# A nanobody against a helical face of GrpE

The site on this GrpE protein, from the Patescibacteria group, poses a problem of mixed chemistry. Its helices expose leucines and small residues among glutamates, aspartates and lysines. A binder has to cover the nonpolar surface while leaving the nearby charges with either water or a suitable partner.

Target sequence: MDDHQQDEEQPTEDDVRSEAEGGEMTSTVEQNLDYKDSYLRAVADYDNLKKEIVRLRGEYARYAAVEVVREFLPVYDNLKKALEHAPASDGCTKWTEGIGLIADQCGKVLAAAGVQAVDEVGMPFDPTVHEALMREKRDGAVTDTVVKVVEPGYRLHDRVLRPAKVIVAE

Starting nanobody: QVQLVESGGGLVQAGGSLRLSCAASGIDFTLSYMAWYRQDPGKQRALVARIFEFGITQYDDSVKGRFTISRDNAKNTVHLQMNSLKPEDTAVYYCNAYDNDRSEEYWGQGTQVTVSS

Predicted starting complex, target first:
Amino acid sequence: MDDHQQDEEQPTEDDVRSEAEGGEMTSTVEQNLDYKDSYLRAVADYDNLKKEIVRLRGEYARYAAVEVVREFLPVYDNLKKALEHAPASDGCTKWTEGIGLIADQCGKVLAAAGVQAVDEVGMPFDPTVHEALMREKRDGAVTDTVVKVVEPGYRLHDRVLRPAKVIVAE
Amino acid sequence: QVQLVESGGGLVQAGGSLRLSCAASGIDFTLSYMAWYRQDPGKQRALVARIFEFGITQYDDSVKGRFTISRDNAKNTVHLQMNSLKPEDTAVYYCNAYDNDRSEEYWGQGTQVTVSS
């Protein structure tokens, strides 16, 4: 009837061959305290990992569309260029208005996704969001400010998708 | 009650500039399409320029490169900067708003622009 325990040979670094008796009992208590400390540390590490996973998932959600949006920007550029050349004759007025609305809706979708245009003049040149095509003297302009935006840039939250192509005051 | 109030018209010499303004009230300006039309006596109003909710613009061919439409959503105003004016630009200019949600169109009273030779 004994053998519920017959053989505990290797397993637990031995500790629990369980010889009863003061010194061994004291040693078993010290091992249990060591395991408790290790357990509490593991729980803390697990909690920290859980917090980090939640943070990382939020970041992935904010940036999940980066490559799709980046590849869409040339399509949006070409739509806007096509609208600039659209006929404004009487026979095409409603059609041209409809295309303008579609282009505006594309801008709305981009804005709702967090995409912001980099297209202001008068700002200091910033190489993180601007690409200077040339420098040009402008009457009244402060040196190193953007005087013209040749192609708009875009960013998604704080990530630059494409720099704006600008002309900078000399 | 929707009101569109134009200002900035007047008499100017050919080659000169004017800036028209339209103050809007009684509409949700940020959700409205804004435009400028012009009309000669006896003719129908013709689109000059339009600016959509998110900044896409359209221009009549005769004014491209000379006129610029813009909007200031903080002040509920739309502007038409008119440069290199020609005598054929002489007309009454009307502010127009289109409320996309209600499918309703609103007009201002108009402002006269006269360009002399």

Residues are numbered sequentially along each chain, without an antibody numbering scheme. All structures and changes in binding here are a computational model's predictions, not measurements. Each step mutates the parent sequence, meaning the best nanobody so far, and is compared with it.

At the start, the binder's CDR2 loop supplies most of the interface, lying along target E97 to A111 and reaching across to K80. Binder Y33 in CDR1 touches target L101, while framework residues D61 and K64 meet target A88 and E84.

## CDR2 and the helix around D104

Step 1 is R50→Y in CDR2, and computed binding goes down. The arginine rests against target E97, whereas the tyrosine variant cannot be placed reliably. Removing a flexible, positive side chain from beside a carboxylate is a plausible cause.

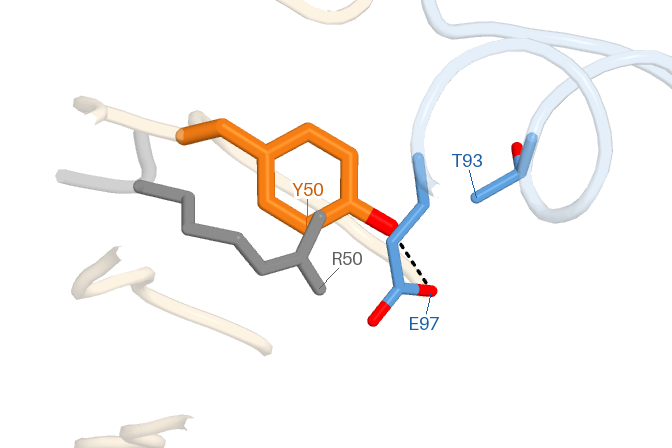
R50→Y near target T93 and E97, with the old side chain gray, the new one orange and target residues blue. The close-ups each come from a single predicted structure, whose polar contacts are dashed; a bond that most other predictions lack is treated as absent in the text.

Step 2, F52→I, gives a predicted loss. The phenylalanine covers target G100, L101 and D104. Glycine has no side chain, so it leaves a flat stretch of helix that a ring can lie on. Branched isoleucine may fit there less well, though its position is uncertain.

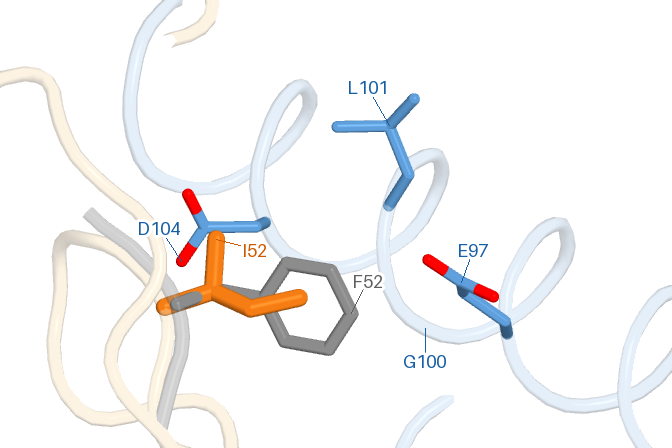
F52→I overlaid on the parent's pose, near target E97, G100, L101 and D104.

In step 3, F54→H is expected to hurt. Binder F54 lies against target D104, K108 and A111, and its backbone hydrogen-bonds to D104. The variant has no dependable binding geometry. Histidine keeps a ring but is more polar, which may suit this position poorly.

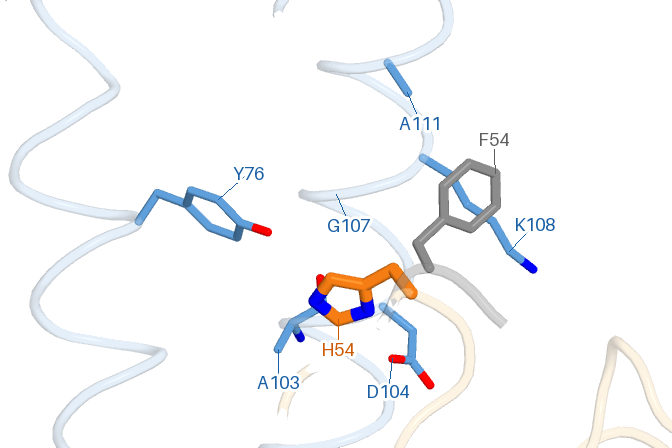
F54→H beside target D104, G107, K108 and A111.

Step 4 reverses a charge with E53→R, which is predicted to be damaging. The glutamate makes a backbone hydrogen bond to target D104 while holding a like charge close to it. Arginine might seem the natural partner, but the model settles on no clear complex, and the contacts do not explain the loss.

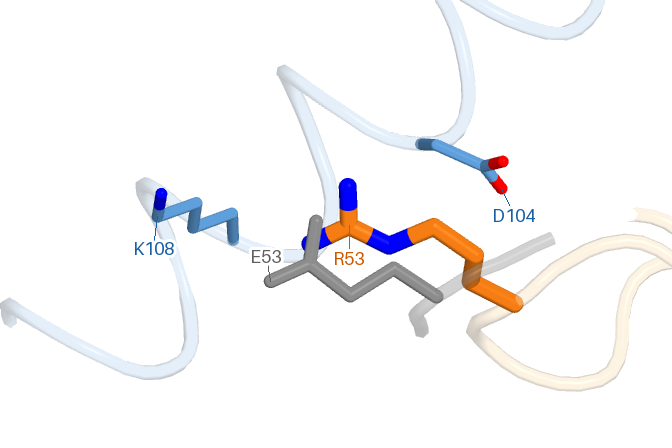
E53→R near target D104 and K108.

Step 5 combines Y33→F, R50→N and F54→S, and computed binding falls. The original binder residues touch target L101, E97 and the D104 to A111 stretch, respectively. A hydroxyl, a positive charge and a ring disappear together, leaving an uncertain complex and no way to assign blame.

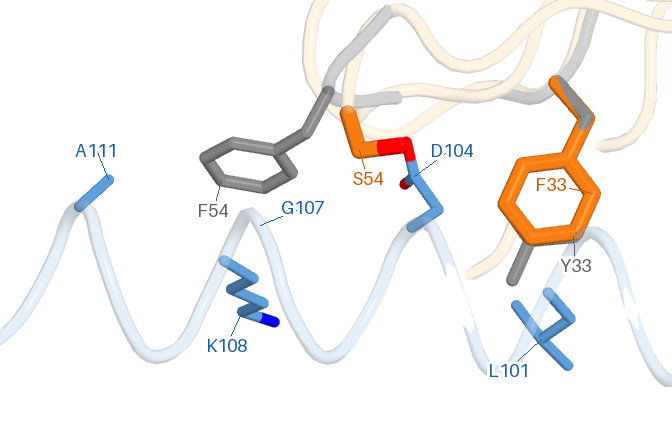
F54→S and Y33→F overlaid on the parent's pose, near target L101, D104, K108 and A111.

## Binder positions 52 to 58

With F52→L in step 6, the result is a predicted loss. The parent's ring spans target G100, L101 and D104, and the leucine variant finds no well-defined placement. Taken with isoleucine, this suggests that hydrophobicity alone is insufficient here.

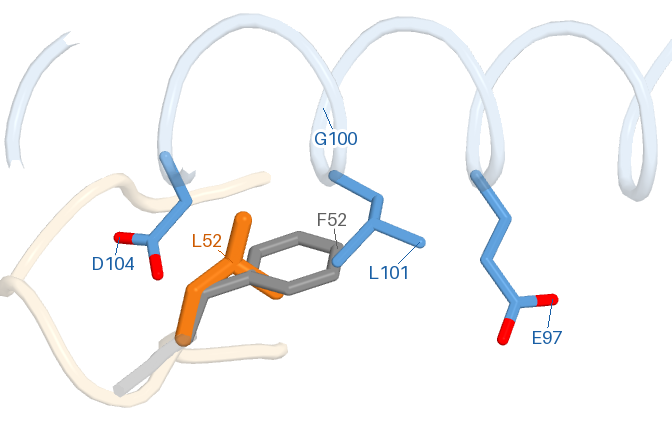
F52→L overlaid on the parent's pose, near target G100, L101 and D104.

Step 7 is F52→W, and computed binding goes up sharply. Tryptophan keeps the contacts with target G100 and L101, leaves D104, and reaches L83 and E97. Its broader ring system bridges two helices, which probably accounts for much of the gain.

The whole nanobody also shifts. Binder S32 now hydrogen-bonds to target D104 and K108, and binder Y33 to target E97. Binder E53 and F54 lose their backbone bonds to D104, and F54 moves from target K108 toward K80 and L83. W52 enters the parent sequence.

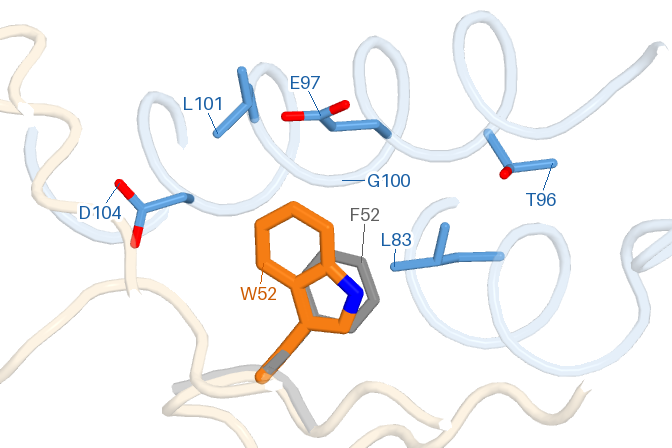
F52→W with the old binder overlaid on the new pose, near target L83, E97, G100 and L101.

Step 8 brings F54→L, I56→T and Q58→N together for a predicted gain. Binder L54 gives up the ring's contacts with target K80, L83 and A103, settles against D104 and G107, and restores the backbone bond to D104. Binder T56 keeps only L83 from isoleucine's contacts with target K80, L83 and E84. Where Q58 simply touched target L83, the shorter N58 hydrogen-bonds to the backbone of L83 and A86.

Elsewhere, binder R50 forms a salt bridge with target E97, W52 reaches target T96, and L47 meets target A88. Binder S32 loses its hydrogen bonds, and Y33 leaves target L101. Smaller side chains may let the loop seat better, but this step cannot separate their effects. All three mutations carry forward.

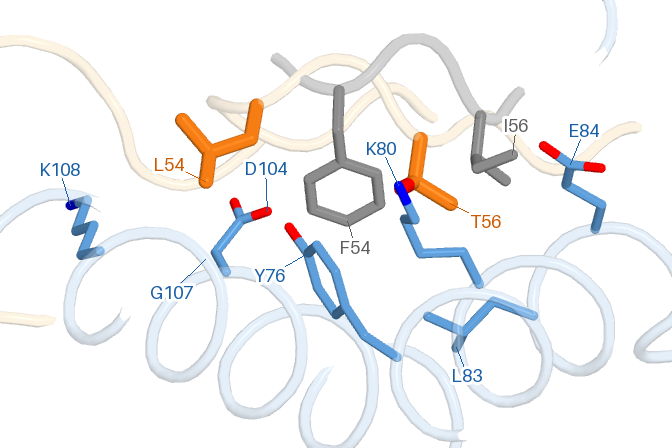
F54→L and I56→T among target K80, L83, E84, D104 and G107.

## The surroundings of target E97

Step 9 makes R50→Y in the current parent sequence, and it is expected to hurt badly. The arginine now both touches target E97 and pairs with its charge. Tyrosine cannot form that salt bridge, and the variant's placement is again unresolved.

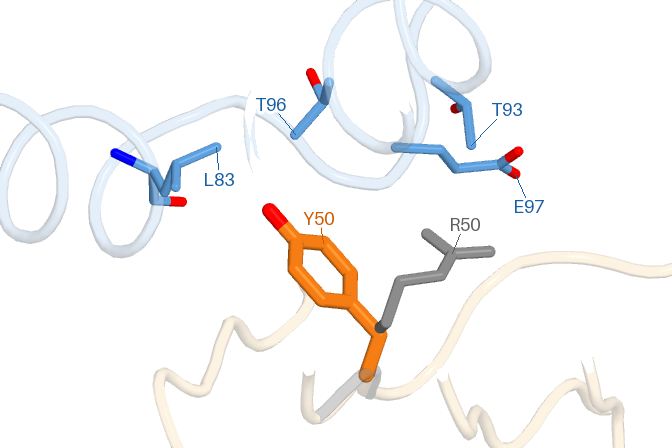
R50→Y overlaid on the parent's pose, near target T93, T96 and E97.

W52→L, in step 10, produces a large predicted loss. Tryptophan covers target T96, E97, G100 and L101 and hydrogen-bonds to the E97 backbone. Leucine offers neither the broad face nor the ring NH, which may be why no convincing complex emerges.

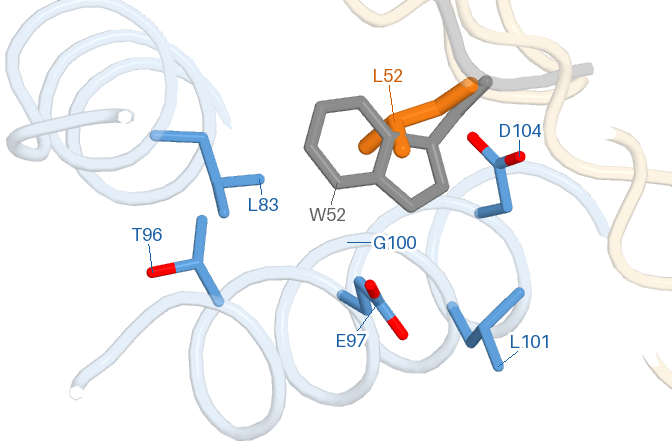
W52→L overlaid on the parent's pose, near target T96, E97, G100 and L101.

Step 11 is E105→R in CDR3, which is predicted to be advantageous. The glutamate forms a salt bridge with target K94. Arginine pairs with target E97 instead, while accepting a like charge near K94.

Binder R50 releases E97, hydrogen-bonds to the target T93 backbone and leans on T96. Binder N58 adds a bond to the target E84 backbone, while Y33 loses its hydrogen bond to E97. Since one salt bridge replaces another, the benefit may come from this wider rearrangement. R105 joins the parent sequence.

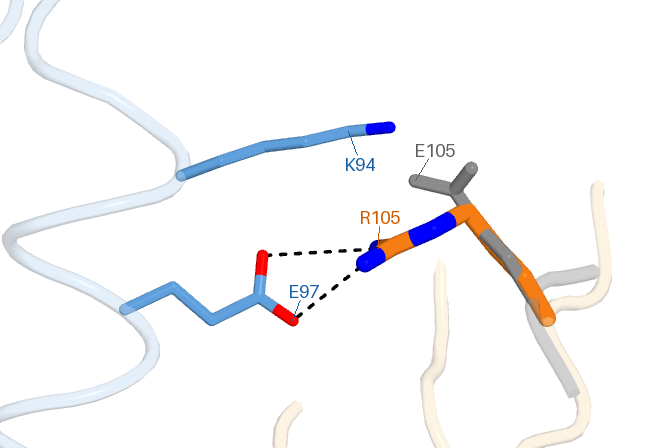
E105→R near target K94 and E97.

## The CDR loops along E97 to K108

Step 12 restores the original residue with L54→F, and computed binding goes down. Leucine sits against target D104 and G107 with a backbone bond to D104. Phenylalanine loses that bond and lies toward target K80, L83 and A103, still touching D104.

Binder E53 and T56 gain contact with target D104 and E84, but R50 loses its bond to target T93, and W52 loses its hold on E97. The ring appears to pull the loop out of register. This comparison isolates leucine as the preferred residue of the two in this background.

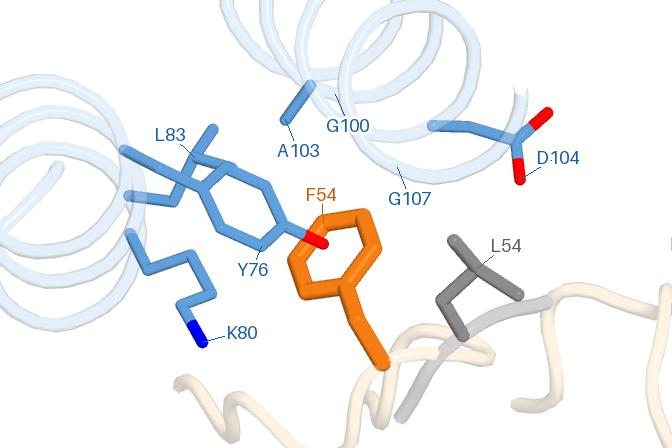
L54→F among target K80, L83, A103, D104 and G107.

Step 13 combines S32→Y, Y33→H and L54→P, and the predicted loss is large. In the parent, binder S32 only grazes target L101 and D104, Y33 rests on target E97, and L54 bonds to D104 through its backbone. Proline has no backbone NH, and tyrosine at 32 could crowd the helix. With three mutations and no trustworthy structure, both explanations remain guesses.

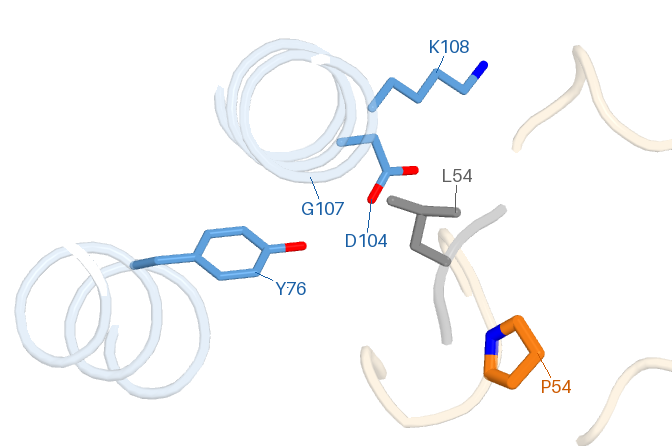
L54→P overlaid on the parent's pose, near target D104, G107 and K108.

In step 14, E53→R, L54→E and R105→K together are predicted to be very damaging. Binder E53 has a backbone bond to target D104 and a salt bridge with K108. R53 pairs with D104 instead but brings a positive charge near K108. Binder E54 leaves target D104 and G107 for K80, while K105 retains the salt bridge with target E97.

Binder S32 and Y33 regain hydrogen bonds and T56 touches target E84, but R50 loses target T93 and T96, and W52 also leaves T96. The new polar contacts apparently fail to offset the disturbed seating, though no single mutation can be blamed.

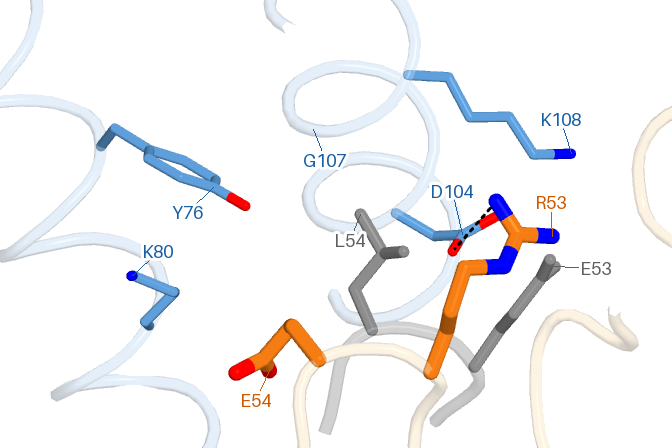
L54→E and E53→R near target K80, D104, G107 and K108.

Step 15, Y98→R in CDR3, is predicted to be tolerated, with essentially no change. Both side chains touch target L101, and arginine adds a salt bridge to target E97. That carboxylate already pairs with binder R105 in the parent, so another partner may add little. The parent sequence keeps Y98.

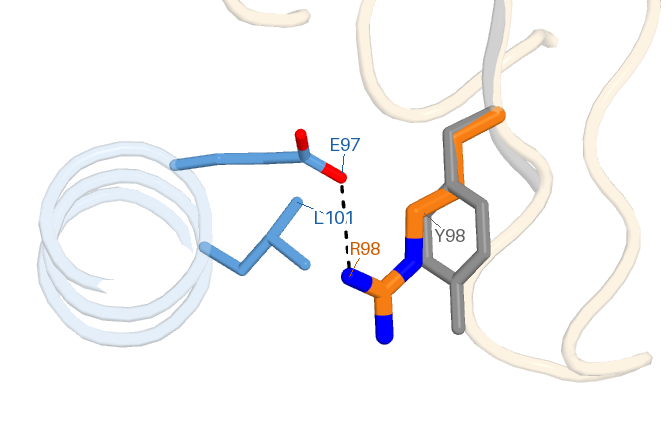
Y98→R beside target E97 and L101.

For step 16, W52→Y, computed binding drops steeply. Tryptophan spans target L83, T96, E97, G100 and L101 and bonds to the E97 backbone. The tyrosine variant has no secure placement. Aromatic character alone seems insufficient, as a single ring matches neither the indole's area nor the position of its NH.

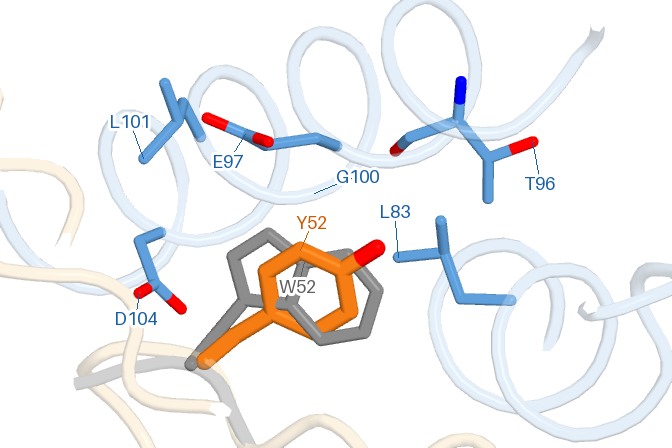
W52→Y overlaid on the parent's pose, near target L83, T96, E97, G100 and L101.

Step 17 makes Y33→W in CDR1, which is expected to hurt greatly. Tyrosine lies against target E97, close to where binder W52 and R105 also engage. Another indole may crowd this area, but the variant's geometry is too uncertain to confirm that.

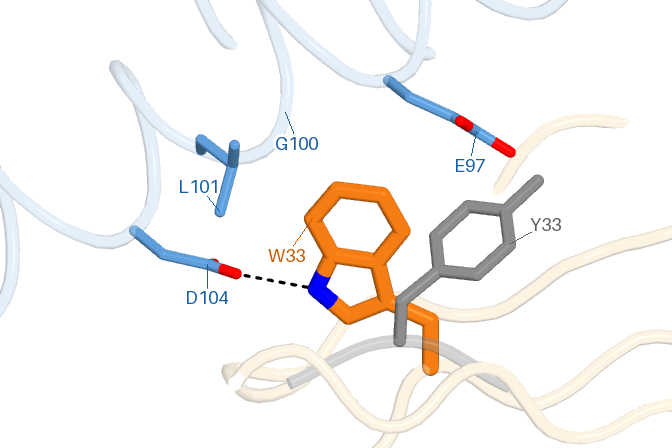
Y33→W overlaid on the parent's pose, near target E97, G100, L101 and D104.

## The whole interface

The best design is the parent sequence from step 11, carrying F52→W, F54→L, I56→T, Q58→N and E105→R. Its interface is modelled with confidence, and its computed binding is far better than that of the starting nanobody.

Final nanobody: QVQLVESGGGLVQAGGSLRLSCAASGIDFTLSYMAWYRQDPGKQRALVARIWELGTTNYDDSVKGRFTISRDNAKNTVHLQMNSLKPEDTAVYYCNAYDNDRSERYWGQGTQVTVSS

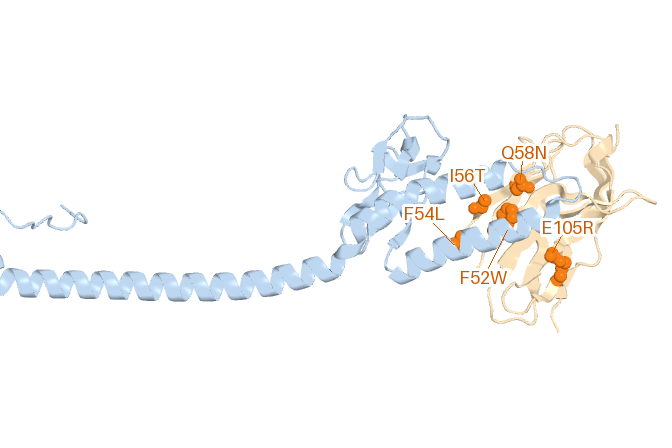
The final complex, with the target pale blue, the binder pale orange and side chains that differ from the start as orange spheres.

The predictions favor a tryptophan at binder position 52 as the anchor, covering target G100 and L101 and reaching L83, T96 and E97. Beside it, they favor leucine at 54, against target D104 and G107, with the backbone of binder 53 and 54 bonding to D104. Short polar residues fit at 56 and 58, along target L83 to A86, although their separate contributions are untested.

Around this core, the favored binder has R105 paired with target E97, E53 paired with target K108, and R50 beside target T93 and T96. Binder Y33 rests on E97, and position 98 accepts tyrosine or arginine against target L101.

The predictions argue against smaller residues at 52, phenylalanine or histidine at 54, tyrosine at 50, arginine at 53 and tryptophan at 33. An extra salt bridge is no guarantee of a predicted gain on this surface, where the seating of CDR2 across the helices appears to matter more.